Minibinder variants against the molybdopterin synthase sulfur carrier subunit

The target is the molybdopterin synthase sulfur carrier subunit: MIKILFFAQVRELIETDSLSLPADYATVEEVRQALCQRGARWELALEAGKLLAAVNQSLVELTHPLQDGDEVAFFPPVTGG

The starting binder is: SNGDSEAGLEAARAIAELFIGDAKDEFKKGKVDKAEEFANFFIKLAQQYGVKNKKTLKNIAEDVLDEDDEDERKFLTIVKKLIDAN

Predicted starting complex, target first:
Amino acid sequence: MIKILFFAQVRELIETDSLSLPADYATVEEVRQALCQRGARWELALEAGKLLAAVNQSLVELTHPLQDGDEVAFFPPVTGG
Amino acid sequence: SNGDSEAGLEAARAIAELFIGDAKDEFKKGKVDKAEEFANFFIKLAQQYGVKNKKTLKNIAEDVLDEDDEDERKFLTIVKKLIDAN
Repeated sequence: MIKILFFAQVRELIETDSLSLPADYATVEEVRQALCQRGARWELALEAGKLLAAVNQSLVELTHPLQDGDEVAFFPPVTGG
Repeated sequence: SNGDSEAGLEAARAIAELFIGDAKDEFKKGKVDKAEEFANFFIKLAQQYGVKNKKTLKNIAEDVLDEDDEDERKFLTIVKKLIDAN
């Protein structure tokens, strides 16, 4: 199982703070694409290019590999950069 | 390097708005464990942007939380303890 957390505007748009998925996804991008299929609000909230991700509390690119037991967080870009 | 670059501080403040902002909402709902998990995201990610000074991290958290709000004041005490433990 992998745990997915959502923060700030992402969390608000999809009205979901967390969920669990089977460990059947090779990368964070595969998770993002699968979640986007849930509906238009998910597509909007998780739009590539307007989204940051962390795995186990470390910032990653969407191409980052996933393993069973990983925790993935999705959140909007930080303004400092 | 030792954290506290202007760019690093700006990023850490934005991270605090995201994660401490959500954490306080969970704390007010009584979900203390979830609130602490979100506060740990703030700490770990801010450190990745180079802000490692514990006093600096505490000051950033103080700016996000309203000390006139009883629940947010209590949560700030918890966040400060989490910062000291990391």

All structures and binding effects described here are computed, not measured.

Problem. Binder L45, in helix 2, rests against target L59 and F75. What would you expect from L45D?

Solution. Expect much weaker binding. The candidate cannot be placed reliably on the target, probably because burying a charge between two hydrophobic side chains is costly. The starting binder remains the baseline, the best design so far.

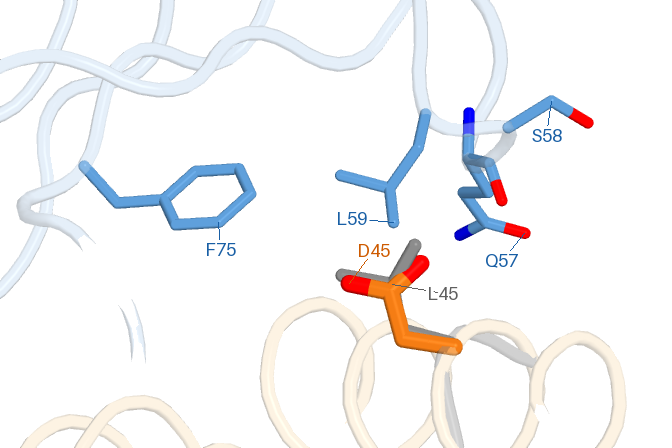
L45D is laid onto the baseline's pose, with the old side chain gray, the new one orange and target Q57, S58, L59 and F75 blue. Only one of the repeated predictions is pictured each time, with dashes for its possible hydrogen bonds; the text counts only contacts that most of the models share.

Problem. Binder F41, in helix 2, sits among target L5, F7, Q57, E71 and A73. What does F41Y do to the interaction?

Solution. It tightens the predicted interaction. The ring keeps its contacts with L5, F7, Q57 and A73, while the added hydroxyl hydrogen-bonds to E71. Tyrosine seems to suit a hydrophobic patch with an acidic rim. F41Y joins the baseline.

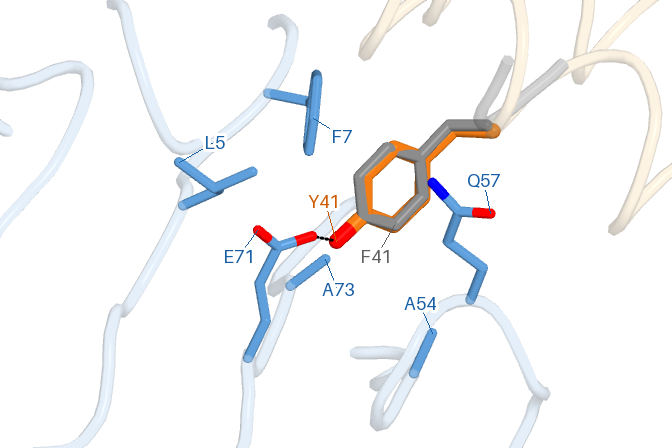
F41Y is shown with target L5, F7, Q57, E71 and A73.

Problem. Binder A14, in helix 1, touches target V78. Is A14Q better, worse or a tie?

Solution. Far better, by prediction. Glutamine keeps V78 and reaches target T79, hydrogen-bonding to both its backbone and its side chain, and binder Y49 gains contact with target G81. The longer polar side chain probably helps secure the target's tail. A14Q is carried forward.

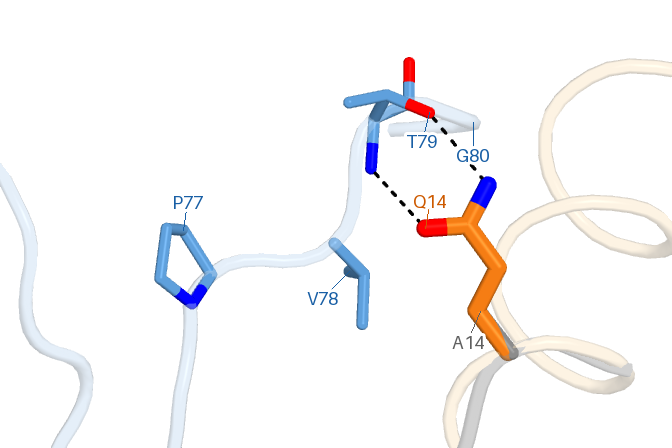
A14Q is shown with target P77, V78, T79 and G80.

Problem. Binder A7, in helix 1, only grazes target G80 and G81. What would you expect from A7Q?

Solution. Expect roughly unchanged binding. Glutamine merely brushes target T79, and binder Y49 loses its contact with G81. The baseline keeps A7.

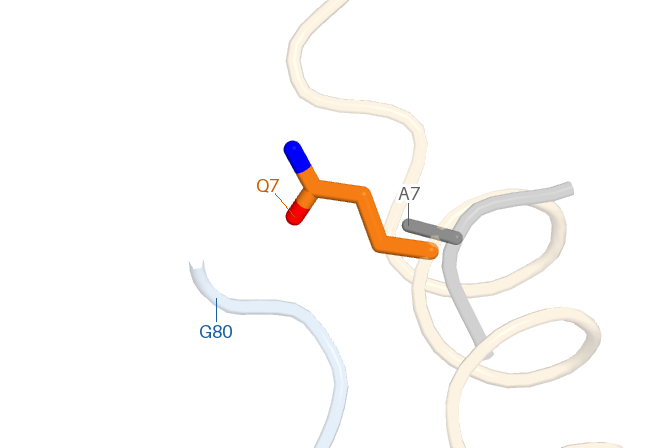
A7Q appears beside target G80.

Problem. Binder E26, in helix 1, forms a salt bridge with target R11 and lies near the like charge of target D17. How does E26W affect the interaction?

Solution. It greatly loosens the modelled interaction. Tryptophan leans on D17, and binder K29 and K34 no longer sit near the positive R11, but the salt bridge is gone. That loss probably outweighs the relief from repulsion, and E26 stays.

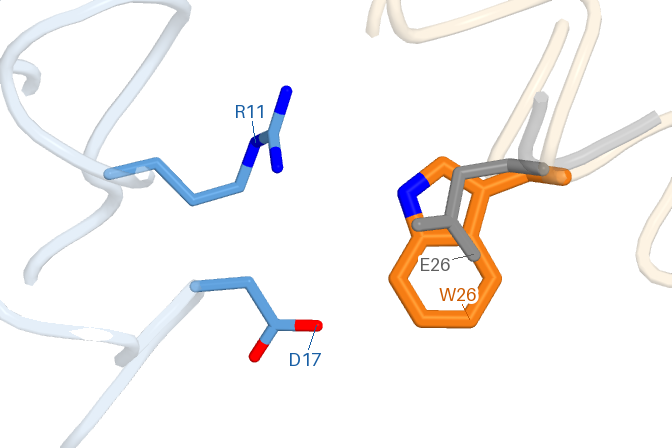
E26W is shown with target R11 and D17.

Problem. Binder L18, in helix 1, lies against target A8 and P76. Would you tag L18I as better, worse or a tie?

Solution. Better, in the prediction. Isoleucine holds both contacts and adds target F75, while binder K34 is no longer close to target R11. Branching nearer the backbone may fit this hydrophobic surface more snugly. L18I enters the baseline.

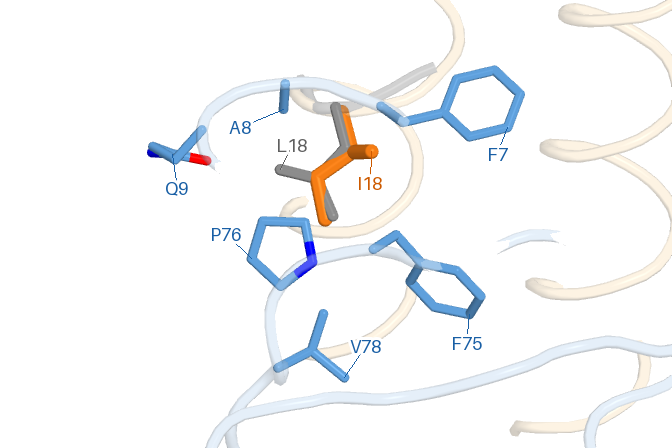
L18I appears among target F7, A8, F75, P76 and V78.

Problem. Binder E37, in helix 2, sits near another acid, target E71. What should you expect from E37A?

Solution. Expect about the same binding. Alanine removes the like-charge pairing and scarcely reaches target Q57. Binder Y41 gains packing against E71, but binder K34 is again near target R11, so the effects may cancel. The replacement is not kept.

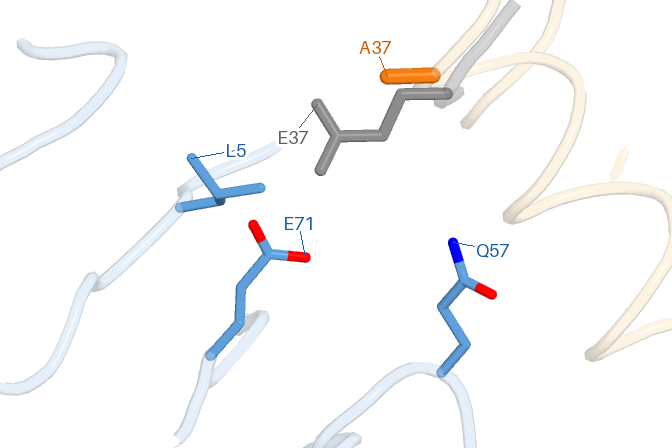
E37A is shown with target L5, Q57 and E71.

Problem. Binder I15, in helix 1, presses against target V78. What does I15V do to the interaction?

Solution. Nothing notable; the predicted interaction holds. The shorter valine only skims V78, which suggests that close packing from this position contributes little. The baseline keeps I15.

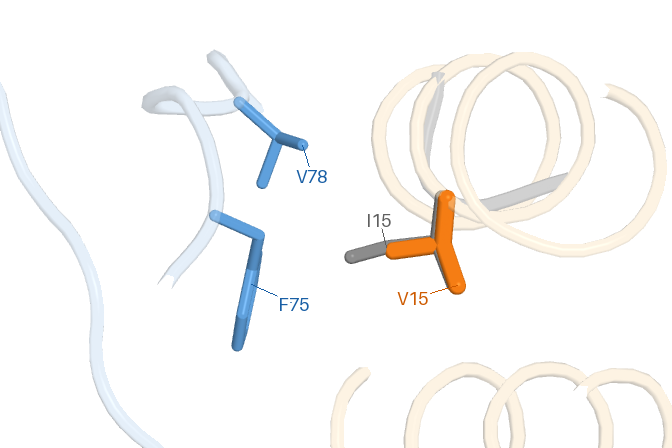
I15V appears with target F75 and V78.

Problem. In the current baseline, binder A7 rests on target G80 and shares a backbone hydrogen bond with target G81. Is A7T better, worse or a tie?

Solution. A predicted tie. Threonine still meets G80 but loses the hydrogen bond. A bond to the very tip of a presumably flexible tail may be worth little. A7 stays.

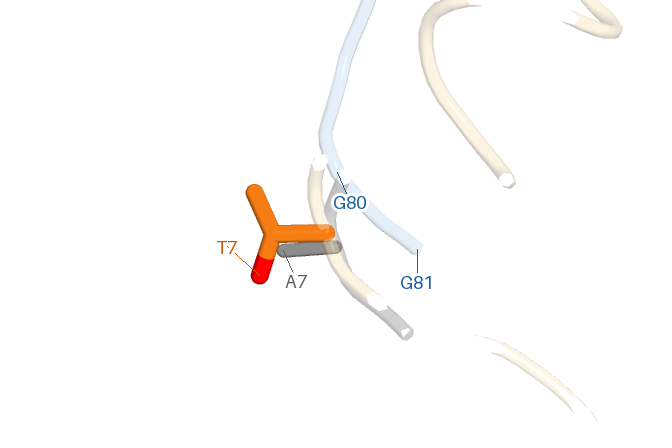
A7T is shown with target G80 and G81.

Problem. Binder Q48, in helix 2, touches target S58 and hydrogen-bonds to the backbone of target Q57 and L59. What would you expect from Q48E?

Solution. Expect little change in binding. Glutamate contacts S58 and L59 and keeps the bond to L59. The bond to Q57 goes, as fits a side chain with no hydrogen to donate, but a new one from binder K44 to Q57 may compensate. Q48 is retained.

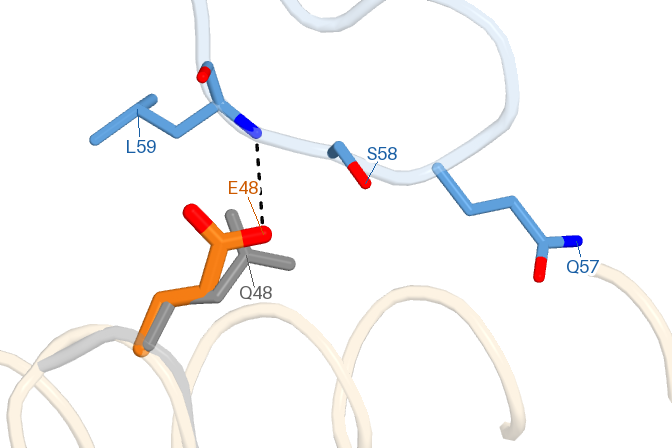
Q48E appears alongside target Q57, S58 and L59.

Problem. Binder Q14 lies against target V78 and hydrogen-bonds to target T79. How does Q14R affect the interaction?

Solution. The computed interaction stays about level. Arginine keeps V78 but not the bonds to T79. Binder A7 also loses its packing with target G80, and binder K34 comes near target R11. The contacts do not explain why this costs so little, but the T79 bonds appear not to be the only way to improve on alanine. Q14 stays.

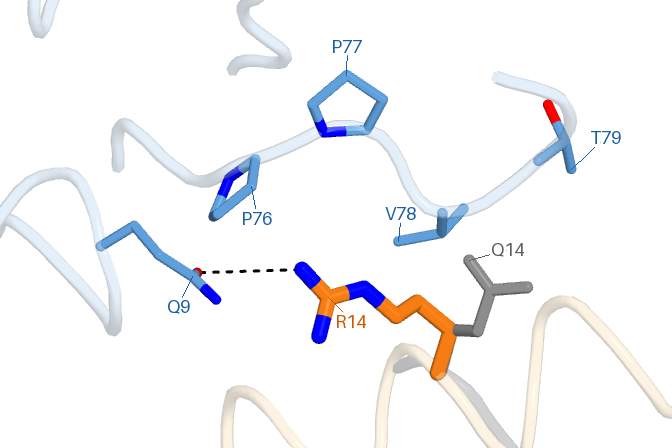
Q14R is shown with target Q9, P76, P77, V78 and T79.

Problem. With binder Q14 still engaging target V78 and T79, is Q14Y better, worse or a tie?

Solution. Far worse, by prediction. The binder adopts a different pose, in which Y14 meets target L5, F7, Q57 and A73 and hydrogen-bonds to E71, taking the site that binder Y41 holds in the baseline. A rigid ring may fit poorly beside the tail, where flexible glutamine and arginine are accommodated. The candidate is dropped.

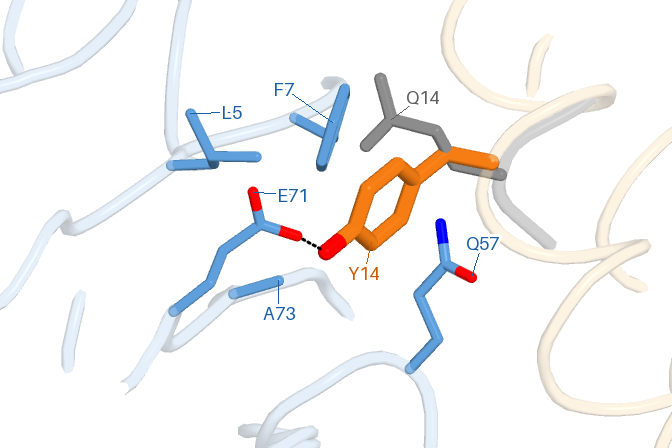
Q14Y is shown with the baseline overlaid on the candidate's pose, beside target L5, F7, Q57, E71 and A73.

Problem. Binder I15 contacts target V78. What would you expect from I15L?

Solution. Expect much the same binding. Leucine also lies against V78. Together with the valine result, this suggests that the position tolerates various aliphatic shapes. The baseline is unchanged.

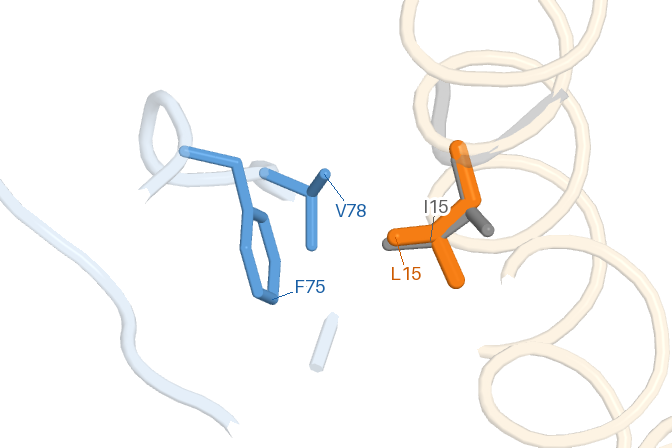
I15L appears with target F75 and V78.

Problem. Binder E26 pairs with target R11, close to target D17. What does E26D do to the interaction?

Solution. It loosens the predicted interaction sharply. Aspartate has the same charge but is a carbon shorter and hardly reaches R11, while binder K34 now lies near that arginine. As with tryptophan, the missing salt bridge is the likely cause, so reach seems to matter along with charge. E26 is kept.

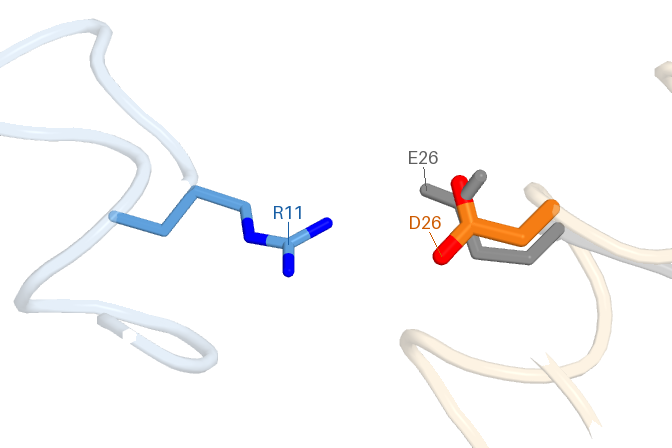
E26D is shown beside target R11.

Problem. Binder F38, in helix 2, sits against target F7. Would you tag F38E as better, worse or a tie?

Solution. Much worse, as modelled. Glutamate still touches F7 and even forms a salt bridge with target R11. However, packing is lost between binder I15 and target V78, binder I18 and target F75, and binder D22 and target F7. The ring probably supports the fit of helix 1 in a way that a new charge pair cannot. F38 stays.

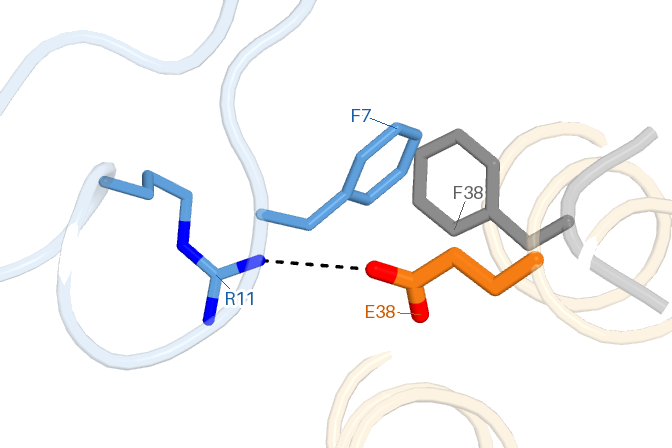
F38E appears with target F7 and R11.

Problem. Binder D25, in helix 1, has no lasting contact with the target. What should you expect from D25Q?

Solution. Expect binding to stay roughly as it is. Glutamine finds no consistent partner either, so the position probably lies outside the working interface. The replacement is not carried forward.

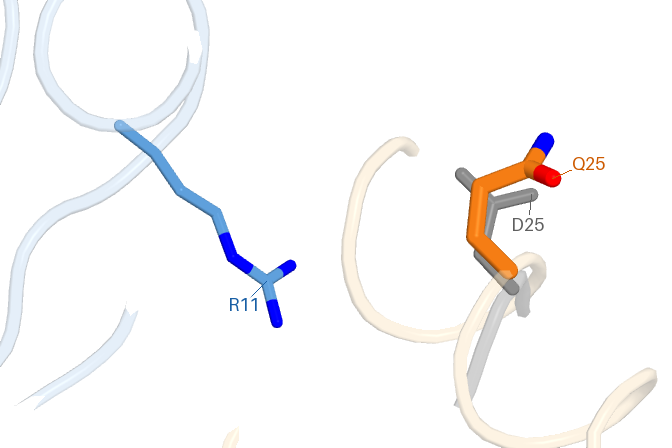
D25Q is shown with target R11.

Problem. Binder N40, in helix 2, makes only glancing contact with target Q57. How does N40S affect the interaction?

Solution. The predicted interaction holds without notable change. Serine hydrogen-bonds to Q57, while binder A7 loses its packing against target G80. The changes may offset each other, or a bond at the edge may gain little over bonding to water. N40 stays.

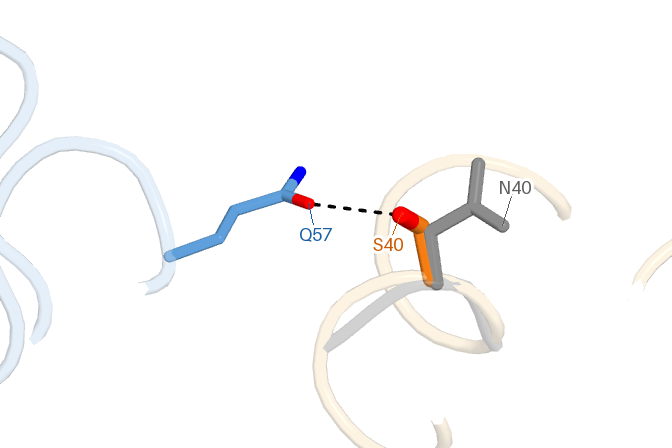
N40S appears beside target Q57.

The best design overall is A14Q+L18I+F41Y, which has a confidently modelled interface and is predicted to bind far better than the start: SNGDSEAGLEAARQIAEIFIGDAKDEFKKGKVDKAEEFANYFIKLAQQYGVKNKKTLKNIAEDVLDEDDEDERKFLTIVKKLIDAN

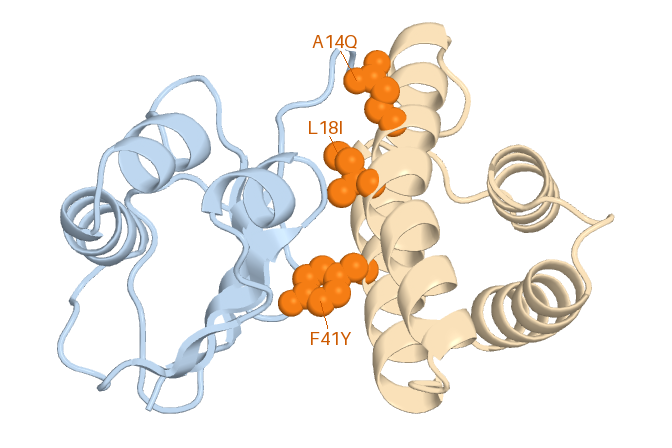
The whole final complex shows the target in pale blue and the binder in pale orange, with the side chains from A14Q+L18I+F41Y as orange spheres.

The predictions favor a binder that covers target F7, L59, F75 and P76 with hydrophobic side chains, here binder I18, F19, F38, L45 and Y49. Isoleucine is preferred to leucine at 18. At 41, tyrosine is preferred to phenylalanine, apparently because it adds a hydrogen bond to target E71 while preserving the ring's packing.

Around that core, the predictions favor polar side chains with enough reach. Binder position 14 suits a long, flexible residue beside the target's tail, with glutamine and arginine about equal. Position 26 calls for glutamate, which joins binder D22 in pairing with target R11. Binder positions 7, 15, 25, 37, 40 and 48 accept the replacements tried with no clear predicted gain. The changes to avoid, by these predictions, are an acid in place of F38 or L45, tyrosine at 14, and a replacement at 26 that gives up the salt bridge.